Interviewer: Which surface does the binder cover? The target is a DUF3277 domain-containing protein from Geobacillus, and the binder is a 79-residue minibinder.

Target sequence: MKVLEYRFATAPLFHFIASKSMEAGLHVCDGRGKQTVQLFMNDAASEKGKKRIGAIQYEGSNDYAMKEPYIVSWRFERALLPDGLKRDLEAITAFRRDRNVGPSINPNAQSIAFKFEALTDGAKETIEAITAVLKKHARS

Starting binder sequence: MTDKENLEYFLEKLEKLIKNVSDPEDYVDVAYNAIFKGEDEGMFSDEHYKALFDFIDDFDDDGDEFTLEKFKEFVEKLI

Backbone model:
């Protein structure tokens, strides 16, 4: 994957989140962009046996520009998530808001986004909580 | 603000962004980032958010490359 070849300051964070996504049972695949990977769950009902539920992306930190410093977003599409998974992820944002997790969920947004600037102890805790929720729901 | 006003504000951001992006290989990632920033600011209805993502994900312009100008033109159509 070309996204894993970048040596941005946040590359260790991106790699950690990608590794945790795979540990949780998600498929991590190339997307259309160079700074984004797509996340799929197993879905026996779908024609291809899996469905996209989100992405991991390097995001520009300010002013809409894609330039360093990049933050890392672990993003999940509400409309694509099973209801139980969606509720558990929303609970993490409600109870685990800290400086390494993005803003409160916009109730009108299509996605739940966890945004990380560094691989701090708080970020690791939040990433582990998200991973545990994903493992719980990744069974087909 | 209305959905129209939000998209007009988003267009203002895109116009500035287009001036600052010189590498065509970055266009898709820049467009995704712009959508995420707009979503963080509460700019999009569910319908508009889906349309913006689908335009990028499903872009097929008969062999032509995705550009930020084409993305901007799509946003203008939504208004």
């Amino acid at each position: 994957m070309k996204v894993l070849e970048y040596r941005f300051a946040t590359a260790p964070l991106f790699h950690f989140i990608a590794s945790k996504s795979m540990e949780a049972g998600l498929h991590v695949c190339d997307g259309r962009g160079k700074q984004t990977v797509q996340l799929f769950m197993n879905d026996a009902a779908s024609e291809k046996g899996k469905k996209r539920i989100g992405a991991i992306q390097y995001e520009g930190s300010n002013d809409y520009a894609m330039k360093e410093p990049y933050i890392v977003s672990w993003r999940f599409e509400r409309a694509l998530l099973p209801d139980g998974l969606k509720r558990d992820l929303e609970a993490i944002t409600a109870f685990r808001r800290d400086r390494n997790v993005g803003p409160s969920i916009n109730p009108n947004a299509q996605s739940i986004a966890f945004k990380f600037e560094a691989l701090t102890d708080g970020a690791k805790e939040t990433i582990e909580a998200i991973t545990a929720v994903l493992k719980k729901h990744a069974r087909s | 603000m209305t959905d129209k006003e939000n998209l007009e504000y988003f267009l203002e951001k895109l116009e500035k962004l287009i001036k600052n992006v010189s590498d065509p290989e970055d266009y898709v990632d820049v467009a995704y980032n712009a959508i995420f920033k707009g979503e963080d600011e509460g700019m999009f209805s569910d319908e508009h958010y889906k349309a913006l993502f689908d335009f990028i994900d499903d872009f097929d312009d008969d062999g032509d490359e995705f550009t930020l100008e084409k993305f901007k033109e799509f946003v203008e159509k939504l208004i």

Designer: It covers several strands and their loops, mainly through its helix 2. Target loops present R32 to Q35, Y64 and M66, and A109 and Q110, while the strands contribute R75 and K115. All structures and outcomes here are computed predictions, plausible but unconfirmed by measurement.

Interviewer: Each mutant is compared with the reference, the best design so far. Should I expect the binder substitution D29S to change binding?

Designer: Yes, it is predicted to be much worse. D29 lies against target G33, K34 and Q35, hydrogen bonding to the backbone of K34 and Q35. The mutant has no reliable pose, perhaps because serine is too short to anchor that loop.

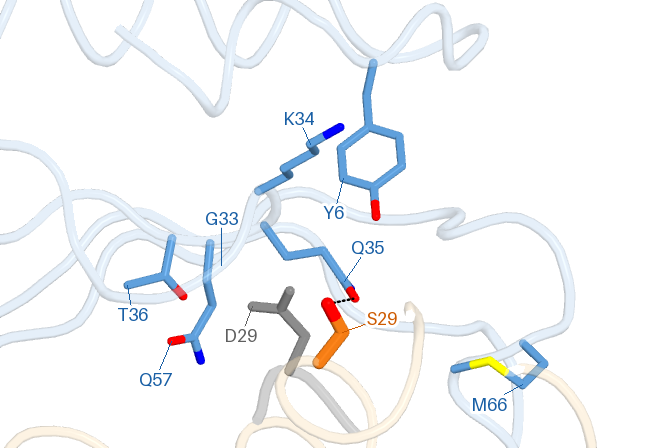
D29S near target G33, K34 and Q35, with the old side chain gray, the new one orange and target residues blue. Each close-up shows one of several predicted models, with close polar atoms joined by dashes; the description keeps to bonds found in a majority of the models.

Interviewer: How would you classify N33G?

Designer: As affinity-reducing, in the model. N33, on helix 2, hydrogen bonds to the backbone of target Y64 and touches M66. With glycine, placement becomes uncertain. It has no side chain for those contacts and may also destabilize the helix.

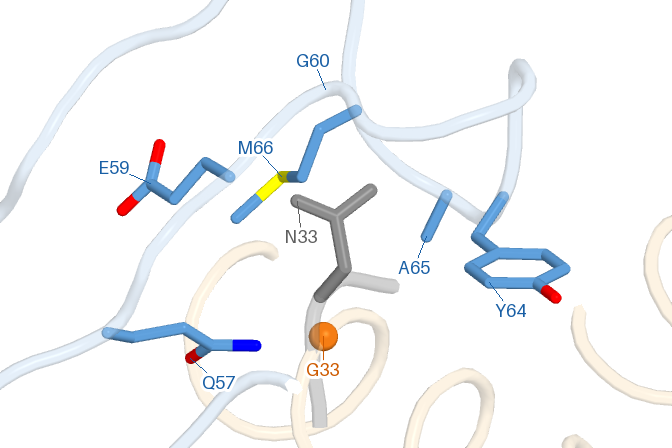
N33G near target Y64 and M66.

Interviewer: Is E39D likely to harm binding?

Designer: No, a large benefit is predicted, and it becomes the reference. On helix 2, both residues touch target A109 and hydrogen bond to S111 and the backbone of Q110 and S111. Aspartate lacks glutamate's salt bridge to R75 here, but adds packing against Q110, while binder K37 reaches target D63. The shorter side chain may fit this loop more snugly.

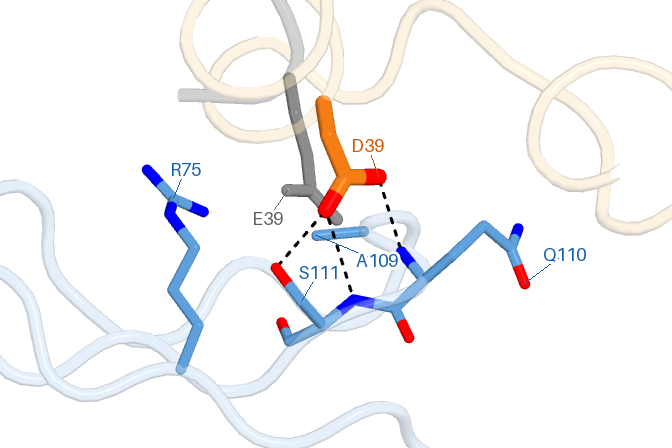
E39D near target R75, A109, Q110 and S111.

Interviewer: Does D46E help, hurt or do neither?

Designer: It is predicted to help, and joins E39D in the reference. D46, on helix 3, only grazes target A79 and Q110. Glutamate rests against A79, probably thanks to its extra methylene.

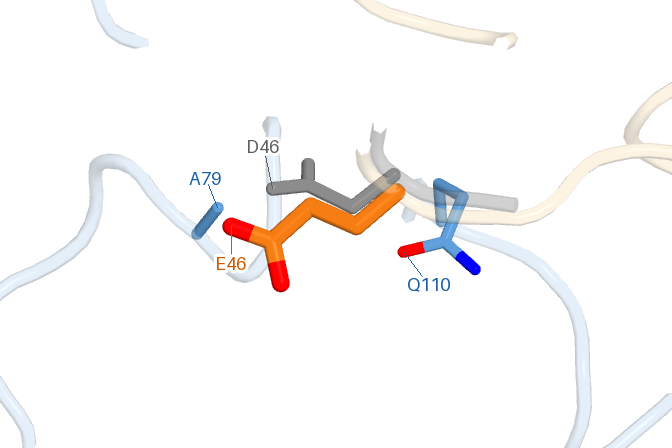
D46E near target A79 and Q110.

Interviewer: Would an L17N mutant lose grip?

Designer: Yes, its modelled grip loosens. Both side chains touch target Y64 from helix 1, but binder E41 loses its hydrogen bond to that tyrosine. A polar amide is probably a poorer neighbor for the ring than leucine.

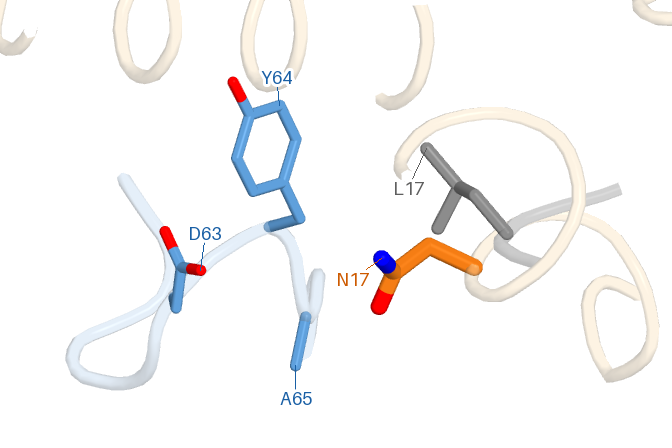
L17N near target D63, Y64 and A65.

Interviewer: What happens to affinity with E73K?

Designer: Predicted affinity holds steady, so E73 stays. Neither residue makes lasting contact with the target from helix 4, which likely explains why reversing the charge matters so little.

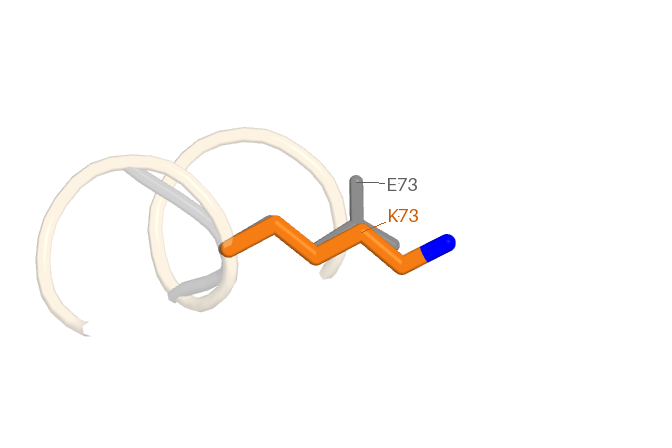
E73K, with no target residue close enough to draw.

Interviewer: Should D57L leave binding intact, or change it?

Designer: Predicted binding stays about the same, as does the reference. D57, on helix 3, just brushes target R32 and Q38. Leucine packs against Q38 and R52, and binder F53 also meets R52, while binder F36 loses target E59. Extra contact need not bring a net gain.

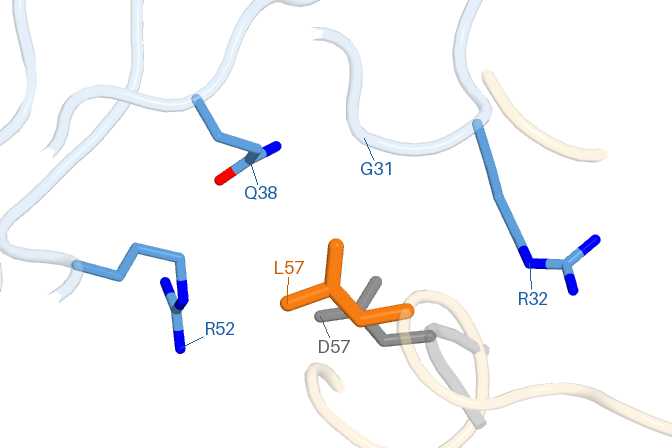
D57L near target G31, R32, Q38 and R52.

Interviewer: Which class does A34V fall into?

Designer: Affinity-reducing, by prediction. A34, on helix 2, sits against target Y64, and valine fails to hold that contact. Further along, binder E25 trades its salt bridge with K34 for R32, D23 picks up K34, and V28 and D29 lose some loop contact. The branched side chain may shift the helix.

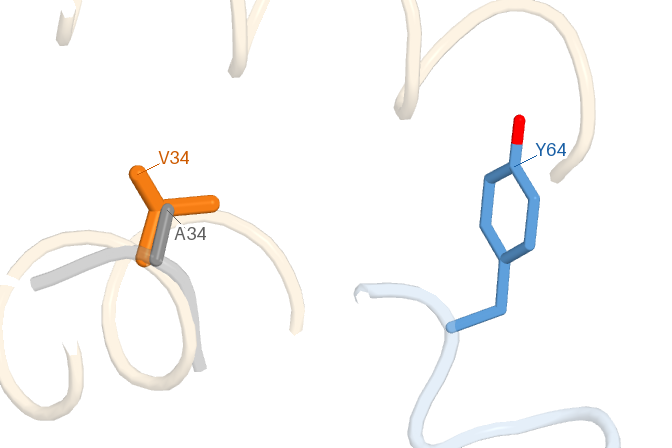
A34V beside target Y64.

Interviewer: Is A34Y likely to be harmful?

Designer: Yes, it is predicted to weaken binding. Tyrosine still touches target Y64, but binder F10 loses contact with that residue, N33 loses its hydrogen bond to it, and F36 leaves target E59. Together with valine, this suggests room for only a small side chain.

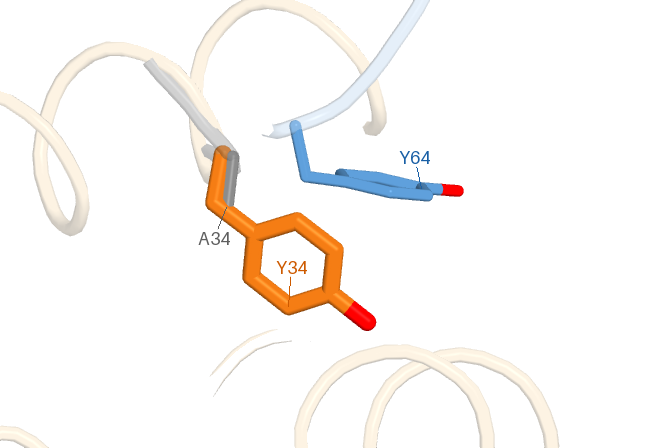
A34Y beside target Y64.

Interviewer: How do you rate D57Y?

Designer: It helps predicted binding and enters the reference. Where aspartate made glancing contact, tyrosine packs against target G31, Q38 and R52, and its backbone hydrogen bonds to R32. Binder Y32 gains a hydrogen bond to the G31 backbone. As with leucine, F53 gains R52 and F36 loses E59, so the added hold on G31 and R32 probably makes the difference.

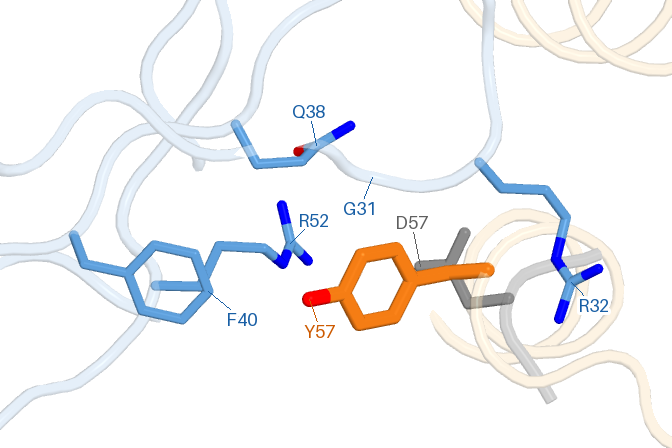
D57Y near target G31, R32, Q38 and R52.

Interviewer: If F53Q were made, would the grip loosen?

Designer: Yes, in the model. F53, on helix 3, lies against target R52, whereas glutamine hydrogen bonds to E77. Binder D54 gains a salt bridge to R52 and F59 packs against R32, but Y32 and Y57 both lose G31. The new polar contacts apparently cannot replace the ring.

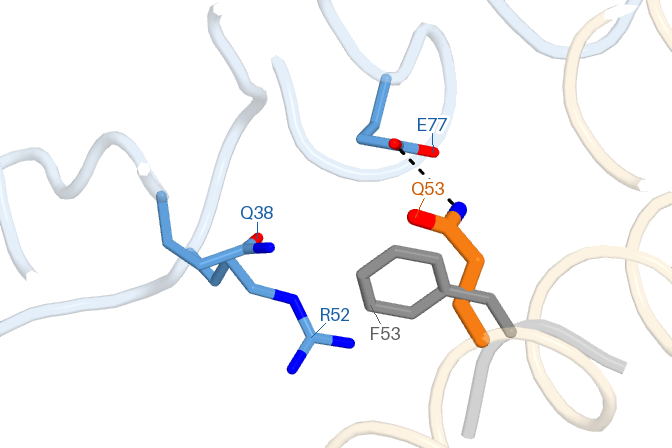
F53Q near target Q38, R52 and E77.

Interviewer: What does I56Y do to affinity?

Designer: Predicted affinity falls sharply. Tyrosine keeps this helix 3 position's backbone hydrogen bond to target R32 and adds packing there. Binder Y32 gains Q57 and Y49 gains E77, yet Y32 and Y57 lose G31, and E46 loses A79. The ring may alter how the binder sits.

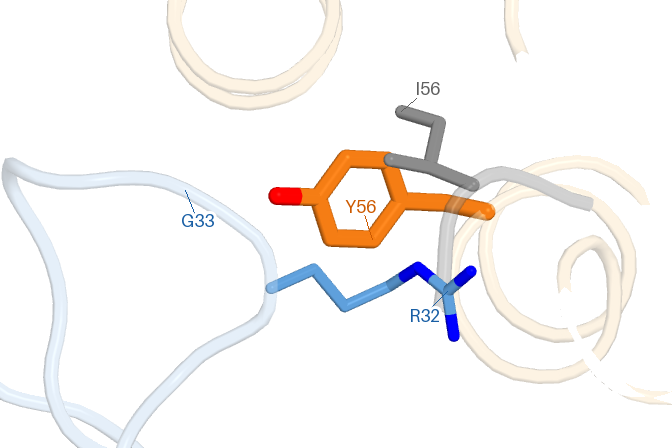
I56Y near target R32 and G33.

Interviewer: Should I expect F53L to change binding?

Designer: Yes, for the worse, as modelled. Leucine only skims target R52 and E77, and a new salt bridge from binder D54 to R52 does not make up for it. Since glutamine also fares poorly, the arginine seems to favor a flat aromatic partner.

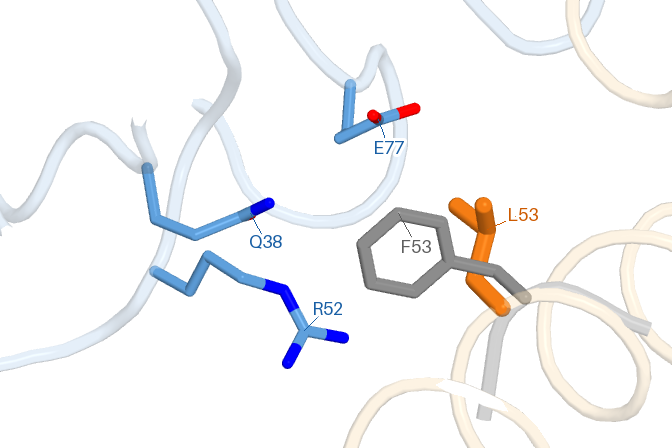
F53L near target Q38, R52 and E77.

Interviewer: How would you classify D39M?

Designer: As strongly affinity-reducing, by prediction. In the current reference, D39 has a salt bridge to target R75 alongside its hydrogen bonds to Q110 and S111. The mutant has no dependable pose, probably because long, nonpolar methionine cannot satisfy those partners.

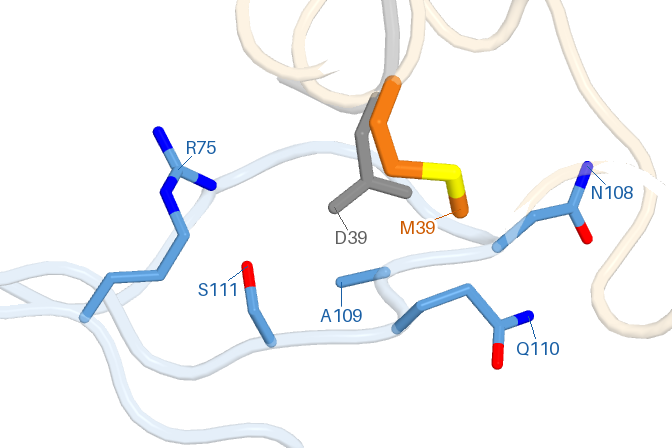
D39M near target R75, A109, Q110 and S111.

Interviewer: Is D39N likely to do harm?

Designer: No, it is predicted to be neutral, and D39 stays. Asparagine loses target R75, A109 and the S111 backbone, but keeps hydrogen bonds to S111 itself and the Q110 backbone. Binder Y49 adds hydrogen bonds to E77 and S111. Considering glutamate and methionine too, a short polar side chain seems to matter more than charge.

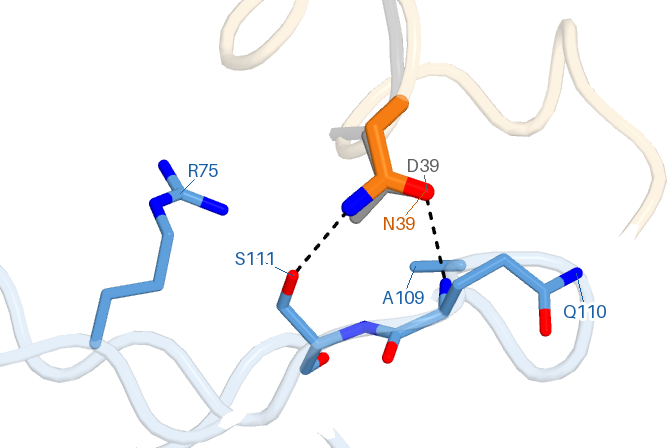
D39N near target R75, A109, Q110 and S111.

Interviewer: Does V28W help, hurt or do neither?

Designer: It hurts predicted binding badly. Both residues touch target R32 and G33 from helix 2. As with I56Y, however, binder Y32 and Y57 lose G31 and E46 loses A79, while Y32 gains Q57 and Y49 gains E77. Bulk beside this loop may displace the binder.

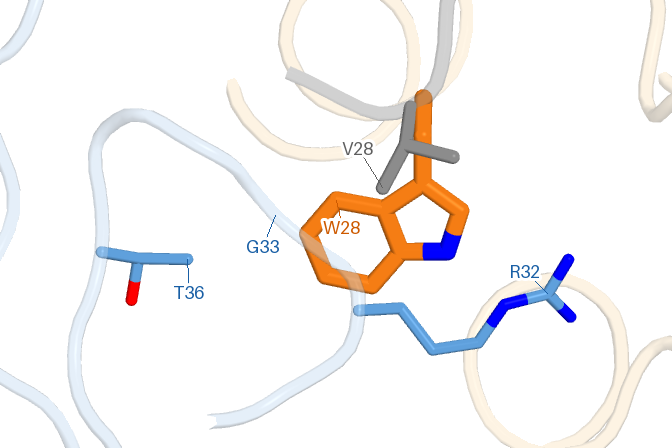
V28W near target R32, G33 and T36.

Interviewer: Would the I56L mutant lose grip?

Designer: Yes, its computed grip is far looser. Leucine hardly reaches target R32, the backbone hydrogen bonds to it from binder positions 56 and 57 disappear, and Y32 and Y57 lose G31. New contacts from D54 to R52, Y57 to F40 and F59 to R32 do not compensate. Tyrosine also fares badly here, so isoleucine's particular shape may set this backbone in place.

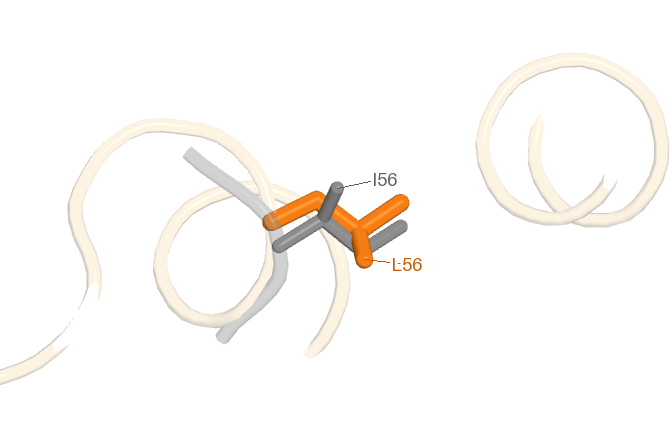
I56L, with no target residue close enough to draw.

Interviewer: Which design is best overall?

Designer: The one carrying E39D/D46E/D57Y. It is predicted to bind far better than the start, with a confidently modelled interface.

Final binder sequence: MTDKENLEYFLEKLEKLIKNVSDPEDYVDVAYNAIFKGDDEGMFSEEHYKALFDFIYDFDDDGDEFTLEKFKEFVEKLI

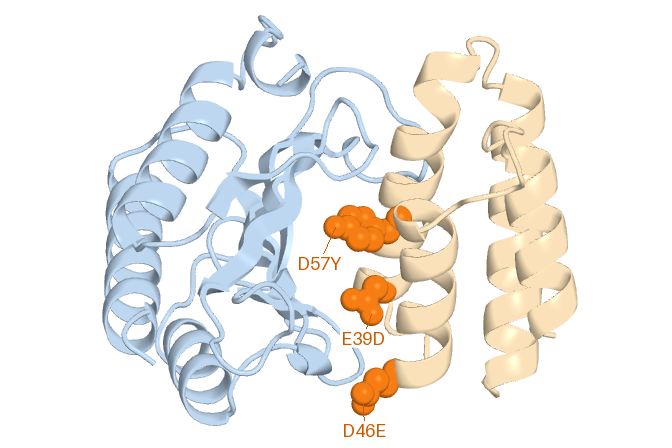
The final complex, with the target pale blue, the binder pale orange and side chains that differ from the start as orange spheres.

Interviewer: What does this target want from a binder?

Designer: The predictions favor short polar side chains that hydrogen bond to its loop backbones: binder D29 at target K34 and Q35, N33 at Y64, and aspartate or asparagine at position 39 by Q110 and S111. Around target Y64, they favor hydrophobic L17 and small A34. On helix 3, they favor E46 reaching target A79, aromatic F53 against R52, and Y57 spanning G31, Q38 and R52, with I56 and V28 kept beside R32.

They argue against extra bulk at binder positions 28, 34 and 56, even a change to leucine at 56, trimming D29 or N33, a long side chain at 39, and removing the ring at 53. New contacts are poor compensation when a substitution disturbs the modelled hold on the target's G31 to Q35 loop.